# Recognizing a helical surface on a MADF domain-containing protein

A surface that mixes exposed hydrocarbon with polar groups poses a double problem: a binder must cover the nonpolar side chains while replacing the hydrogen bonds that their neighbors make with water. The MADF domain-containing protein of *Trachymyrmex cornetzi* presents such a site, built from helices and adjoining loops.

Target sequence: MEKEEEFDYSNTYDASPDDLELIKLVRSNPGLWNNSLKIYNKIEEKNLVWSMIGQNLSTPLSGLDAQKKFSNLRSTFGRLYKKVVQSQPKSGSAGNHPVYIPSWPLYNELLFLKDAIKPRK

Starting minibinder, 90 residues: SMEEAASEFEEEVKEAKENGASKEELKALLQKGLALQAEARADVDEVRRQLAEHPDDDDMQKRLQKKLEKARKIMARILMAVFAVLEMLQ

Predicted complex (target, then binder):
């Protein structure tokens, strides 16, 4: 029998249209996620950006709730990304182990975060 | 109109990017964008208020939902232009 790729069938990985809208808005503002960029000079500027993002969703959220929701999505992505990296063949290994492929529909939409999770100096 | 204001702002932001606007010019443009965002939000909030006031009128609900979609698209256009200004200020 052929080797199967590992799939994550967890029911905790939702892909609502509202989550995709949130991800796209945050991706469009690198200052919220790219650690190589300077953070906004004042906390009120950052909070205003989150408030505007929340208001632009089809189902509006407060800035705080939008930020909390994205934090949860980022955490889920980080856990899945770690599994992906750990499943990769190492240099000099036979490479016979299955590669982990996340089943979460939002995973690829969050790939822009991969360098932010492992920042370079 | 808000659509005309959004288009004008988008053009100003495009020119600022192409011409390498100064930090002072970008900060002024940001303040303009924030004011436009507040106006666009007020339009969206008014339509949402009208939707809540007429829950039993199916024809009005359909018309107001279309108006809401248009107002939200204008607000999103302004937001994207504001994000472009913020990126240039990085």
């Amino acid at each position: 029998m052929e080797k199967e790729e590992e799939f994550d069938y967890s029911n905790t990985y939702d892909a609502s249209p509202d989550d995709l809208e949130l991800i796209k808005l945050v991706r469009s503002n690198p200052g919220l996620w790219n650690n190589s960029l300077k953070i906004y000079n004042k906390i009120e500027e950052k909070n205003l950006v989150w408030s505007m993002i929340g208001q632009n969703l089809s189902t509006p959220l407060s800035g705080l709730d939008a930020q909390k929701k994205f934090s949860n999505l980022r955490s889920t992505f980080g856990r899945l990304y770690k599994k992906v990296v750990q499943s990769q063949p190492k240099s000099g290994s036979a490479g016979n182990h299955p590669v982990y492929i996340p089943s979460w529909p939002l995973y690829n939409e969050l790939l822009f975060l991969k360098d932010a999770i492992k920042p370079r100096k | 109109s808000m659509e005309e204001a959004a288009s004008e702002f988008e053009e100003e932001v495009k020119e600022a990017k192409e011409n390498g606007a100064s930090k002072e010019e970008l900060k002024a443009l940001l303040q303009k964008g924030l004011a436009l965002q507040a106006e666009a939000r007020a339009d969206v909030d008014e339509v949402r208020r009208q939707l809540a006031e007429h829950p039993d009128d199916d024809d009005m609900q359909k018309r107001l939902q279309k108006k809401l979609e248009k107002a939200r698209k204008i607000m999103a256009r302004i937001l994207m232009a504001v994000f472009a200004v913020l990126e240039m200020l990085q």

All structures here are computed rather than measured, and each change in binding reflects how a structure prediction model rates that variant's interface. Every design is compared with the reference, the best so far, and its mutations carry forward only if it ranks higher.

## The ends of the site

Binder R48, on helix 2, rests against P60 in a target loop. With the mutation R48K, the design ranks lower. Lysine hydrogen-bonds to the backbone of target S58 but leaves P60. Since the charge is conserved, arginine's reach or flat guanidinium group probably matters.

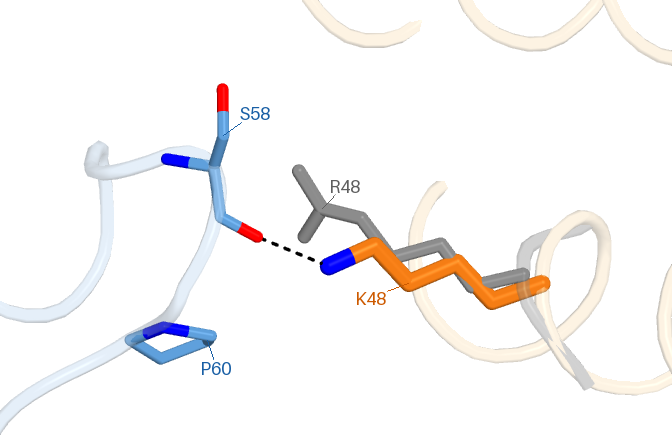
R48K near target S58 and P60, with the old binder laid onto the new pose, the old side chain gray, the new one orange and target residues blue. Throughout, dashed lines are the polar contacts of just the one model drawn; a bond that most other predictions lack is treated as absent in the text.

The next design combines Q37E, L79F, F83L and L86F. Binder Q37 touches target M52, L79 touches target M52 and N56, F83 lies against target S28, N29, V49 and I53, and L86 grazes target N29, Y40 and V49. Predicted affinity is far lower, and no reliable complex emerges. Rearranging bulk along helix 3 may spoil the fit, although the added charge could also contribute.

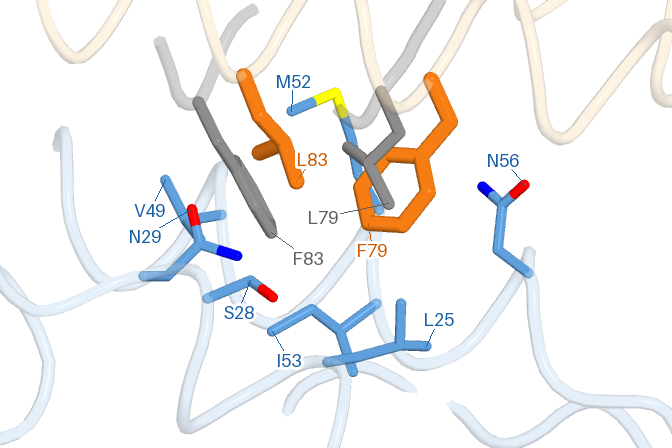
L79F and F83L with target L25, S28, N29, V49, M52, I53 and N56.

L86Y alone replaces the leucine that skims target N29, Y40 and V49. It is expected to enhance affinity, and this design becomes the reference. Tyrosine settles against target Y40 and V49, suggesting that its ring spans a gap that leucine leaves open.

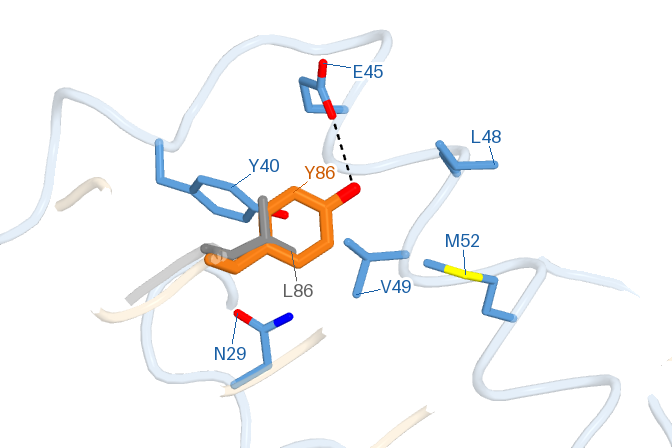
L86Y with target N29, Y40, E45, L48, V49 and M52.

## Along the paired binder helices

R41I, A76L, I78T and E87N come together. Binder R41 lies against target Q55 and A76 brushes target N56, while I78 and E87 have no consistent partner. The combination is computed to be favorable and is carried forward. Isoleucine keeps the Q55 contact, the new leucine only grazes target L25 and N56, and threonine stays out of contact. Binder N87 hydrogen-bonds to the backbone of target S28, and binder L79 now reaches target L25. These additions may explain the gain, but no mutation is isolated.

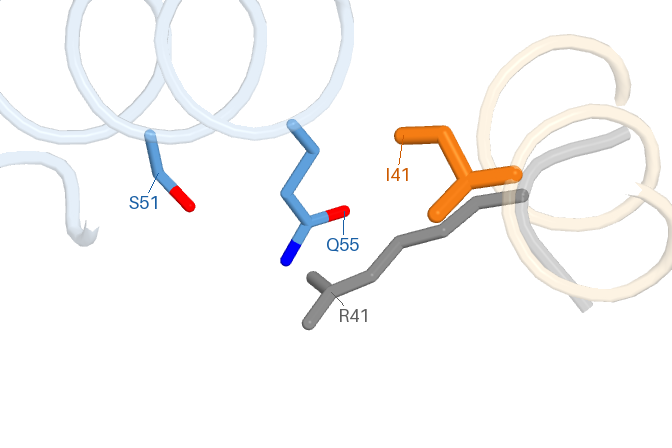
R41I with target S51 and Q55.

L34F, I41V, R72T and L79V alter both helices. Binder L34 covers target L48 and M52, I41 meets target Q55, R72 hydrogen-bonds to target S58 and the N56 backbone, and L79 touches target L25, M52 and N56. The design ranks far lower and cannot be placed reliably. Shortening several contact residues while enlarging another plausibly disrupts the match between the surfaces.

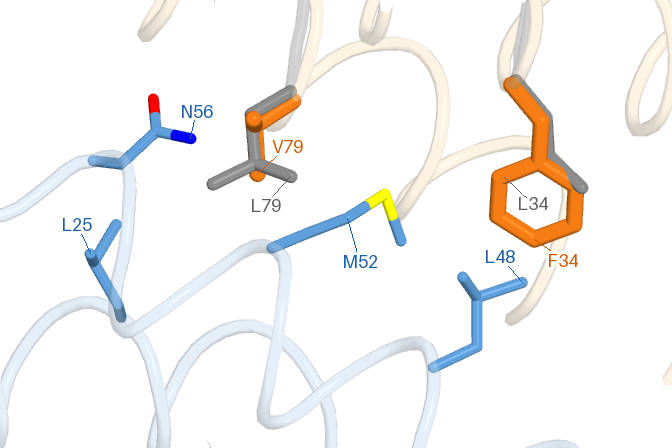
L79V and L34F, laid onto the earlier pose, with target L25, L48, M52 and N56.

Another design carries L34V, Q37N, H54N and M75A. Binder L34 and Q37 share target M52, with the leucine also on target L48; binder M75 touches target N56, and binder H54 has no steady partner. Predicted affinity is lower. Valine keeps M52 but loses L48, and alanine scarcely reaches N56. The lost packing may outweigh new contacts, which include a hydrogen bond from binder N37 to target N56.

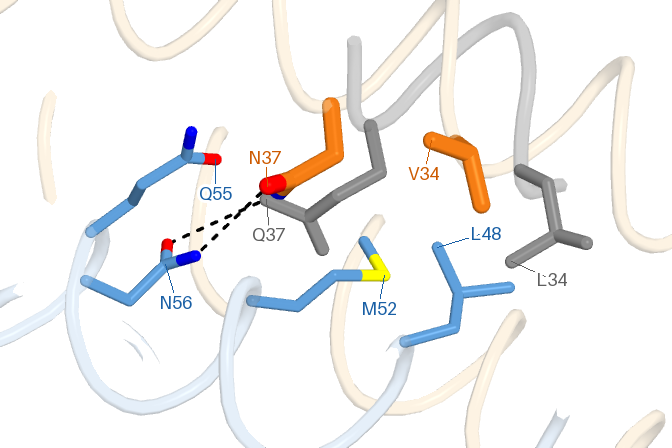
Q37N and L34V with target L48, M52, Q55 and N56.

R48M puts an uncharged chain in place of the binder arginine beside target P60. This is expected to reduce affinity greatly. Methionine loses P60 and merely brushes target S58. Taken with the lysine result, this suggests that the loop suits a long side chain whose tip can both stack and donate hydrogen bonds.

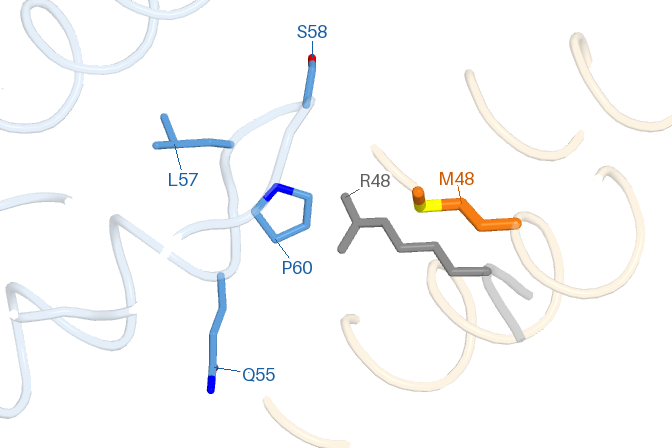
R48M with target Q55, L57, S58 and P60.

M75A, L79F, F83L and Y86T all fall on binder helix 3. The original residues form a strip running from target N56, across M52 and I53, to V49 and I39. The set is computed to be strongly unfavorable, with no dependable bound arrangement. L79F and F83L also appear in an earlier design with this result, which casts suspicion on the pair without separating them.

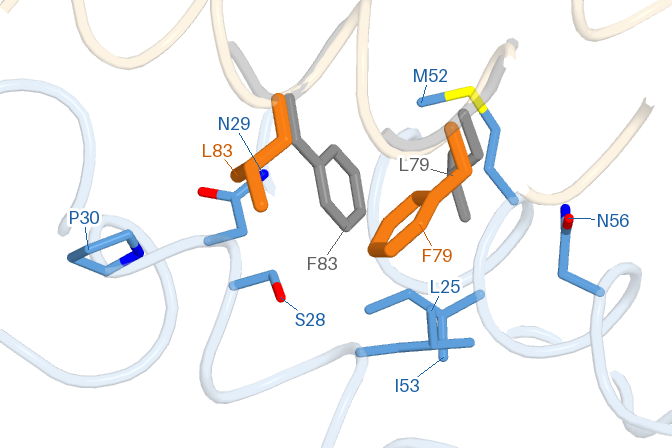
L79F and F83L, laid onto the earlier pose, with target L25, S28, N29, P30, M52, I53 and N56.

## The flanks of the interface

Q37S, I41L, L76V and Q90W change binder residues that respectively touch target M52, touch Q55, graze L25 and N56, and rest on L37 and I39. Predicted affinity falls sharply. Tryptophan might crowd the target loop, but the binder's placement is too uncertain for contacts to explain the result.

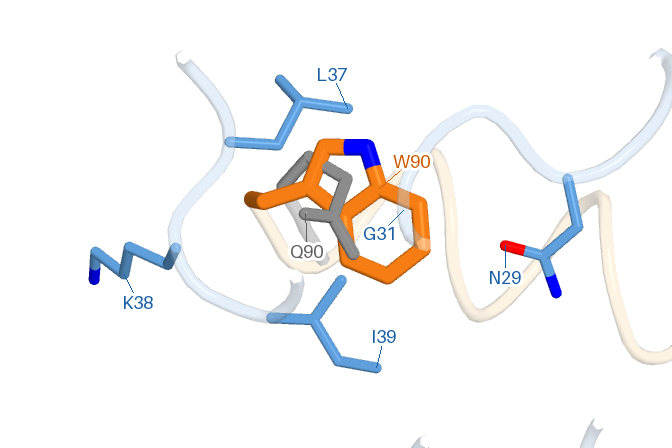
Q90W, laid onto the earlier pose, with target N29, G31, L37, K38 and I39.

A35E accompanies the reversions I41R, T78I and Y86L. Binder A35 and T78 lack steady contacts, I41 meets target Q55, and Y86 now lies on target I39 and V49. This design ranks lower. Arginine adds a hydrogen bond to Q55, but leucine only skims target N29 and V49, and the links from binder L79 to target L25 and binder N87 to target S28 disappear. Losing the tyrosine probably contributes, given its effect alone.

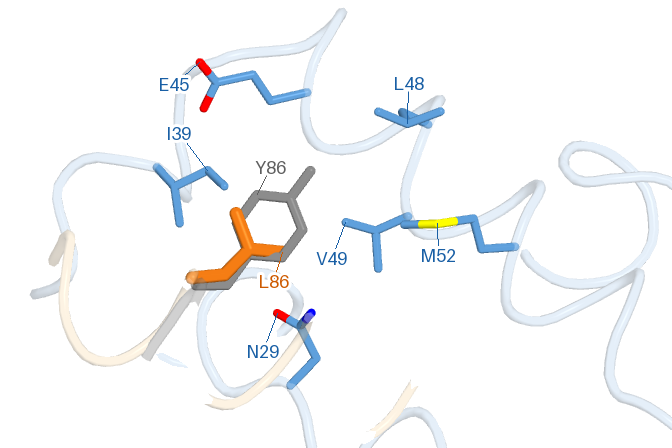
Y86L with target N29, I39, E45, L48, V49 and M52.

Q37R, I41V, R48Q and R72K replace the binder's partners for target M52, Q55, P60 and the N56 and S58 pair, respectively. Together they are expected to reduce affinity substantially. Binder R37 hydrogen-bonds to target Q55, N56 and the M52 backbone, and valine retains Q55. However, binder Q48 and K72 disengage, and binder L34 leaves target L48. New bonds on the target helix apparently cannot compensate for releasing the loop.

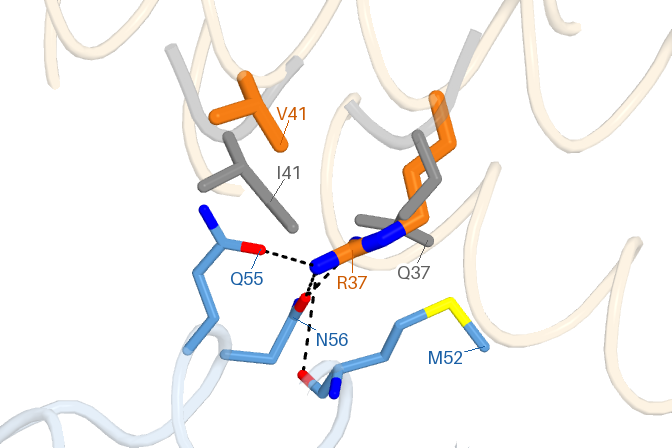
Q37R and I41V with target M52, Q55 and N56.

## The target helix around V49 and its neighboring loops

L30F, L34V, D59E and M75A are introduced together. Binder L30 and D59 make no lasting contact, L34 covers target L48 and M52, and M75 touches target N56. The design ranks higher and becomes the reference. Phenylalanine spreads over target E45, L48, V49 and M52, valine holds both L48 and M52, and binder K27 reaches target Y40. Binder E59 stays out of contact and A75 barely reaches N56. Because L34V and M75A also occur in a lower-ranking design, the new ring is the likeliest contributor, perhaps helped by the room valine leaves.

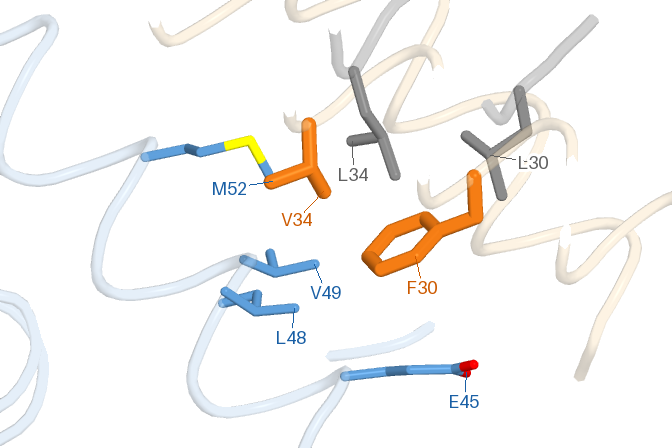
L34V and L30F with target E45, L48, V49 and M52.

F30H, I41Y, R72S and Y86A follow. In the new reference, binder F30 covers the patch around target V49, I41 touches target Q55 and N56, R72 adds a salt bridge with target E21 to its hydrogen bonds, and Y86 meets target N29, G31, E45, K46 and V49. Predicted affinity is much lower, and no trustworthy complex forms. Removing nonpolar packing and a charged anchor together is a plausible cause.

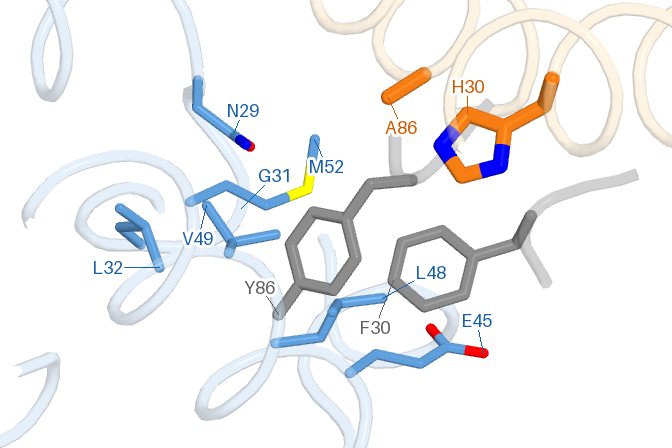
Y86A and F30H with target N29, G31, L32, E45, L48, V49 and M52.

R72N changes only the binder arginine that links target E21, S58 and the N56 backbone. The mutation is computed to be unfavorable. Asparagine finds no stable partner, and binder L76 slips off target N56. A short, neutral amide presumably lacks both the reach and the charge for this network.

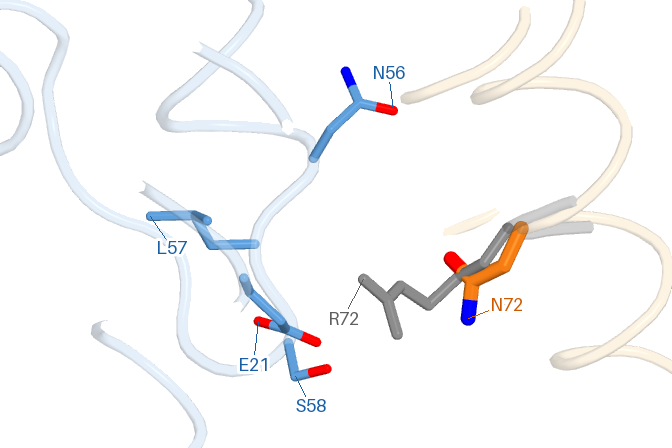
R72N with target E21, N56, L57 and S58.

In a design with F30L, K32V, I41N and A75R, the outgoing phenylalanine covers target E45, L48, V49 and M52, and the isoleucine touches target Q55 and N56. Binder K32 has no steady contact, and A75 grazes target N56. The result ranks lower. Leucine retains only E45, and asparagine hardly meets Q55. Binder R75 hydrogen-bonds to target Q55 and N56, but binder R72 loses the N56 backbone and binder R48 loses target L57 and P60. The added arginine may displace existing interactions while the nonpolar patch loses its cover.

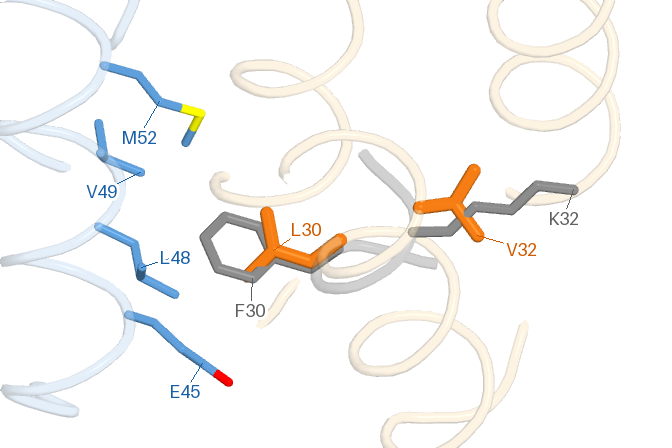
F30L and K32V with target E45, L48, V49 and M52.

F83P replaces the binder ring seated among target S28, N29, V49 and I53. This single mutation is expected to reduce affinity severely, and the binder has no well-defined position. Proline both removes the aromatic surface and lacks the backbone NH that a helix uses, so lost packing and a distorted helix 3 are each plausible causes.

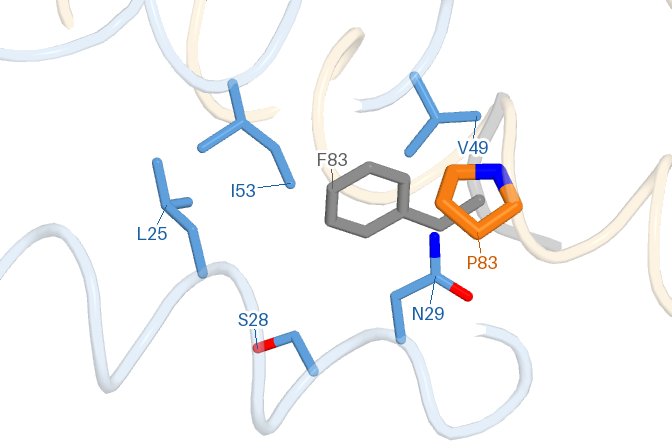
F83P, laid onto the earlier pose, with target L25, S28, N29, V49 and I53.

Q31M, A75Y, Y86N and L89Y make up another design. Binder Q31 and A75 lightly touch target L48 and N56, respectively, Y86 sits between target N29 and the helix bearing V49, and L89 rests on target Y40. The design ranks far lower, with no reliable binding geometry. The loss of the ring at binder position 86 may contribute, as may crowding by the new tyrosines.

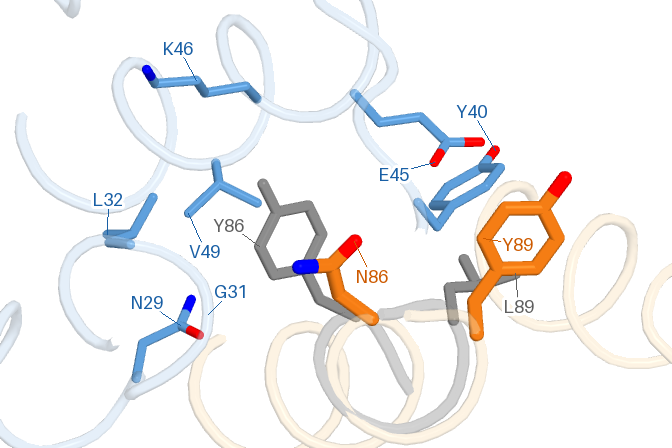
Y86N and L89Y, laid onto the earlier pose, with target N29, G31, L32, Y40, E45, K46 and V49.

## The interface as a whole

The best design carries L30F, L34V, R41I, D59E, M75A, A76L, I78T, L86Y and E87N. It ranks far higher than the start, and its interface is predicted with confidence.

Final sequence: SMEEAASEFEEEVKEAKENGASKEELKALFQKGVALQAEAIADVDEVRRQLAEHPDDDEMQKRLQKKLEKARKIALRTLMAVFAVYNMLQ

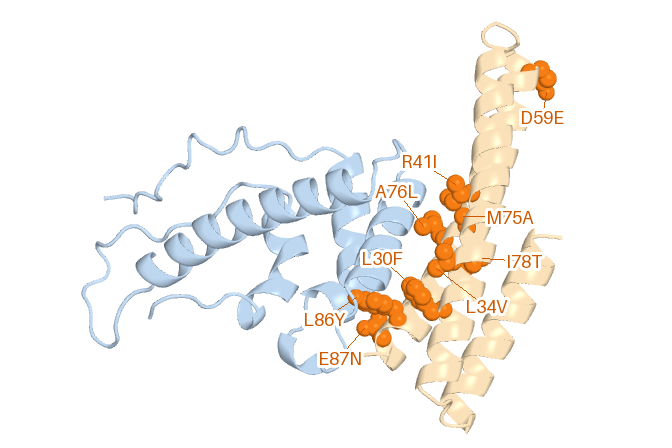
The final complex, with the target pale blue, the binder pale orange and side chains that differ from the start as orange spheres.

The predictions favor aromatic rings gathered around target V49: phenylalanine at binder positions 30 and 83, and tyrosine at 86, the only gain traced to a single mutation. Aliphatic side chains at binder positions 34 and 79 extend the cover over target M52. With weaker support, the predictions also favor isoleucine at 41 against target Q55, and amides at 37 and 87, which hydrogen-bond to target N56 and to target N29 and G31, respectively.

At the polar end, they favor arginine at binder positions 48 and 72, reaching the target loop around S58 and P60 and pairing with target E21. They argue against replacing either arginine, shrinking the aromatic residues or putting proline into helix 3. Extra hydrogen bonds to target Q55 and N56 are not predicted to pay off when they come with a loss of nonpolar packing or of the hold on that loop.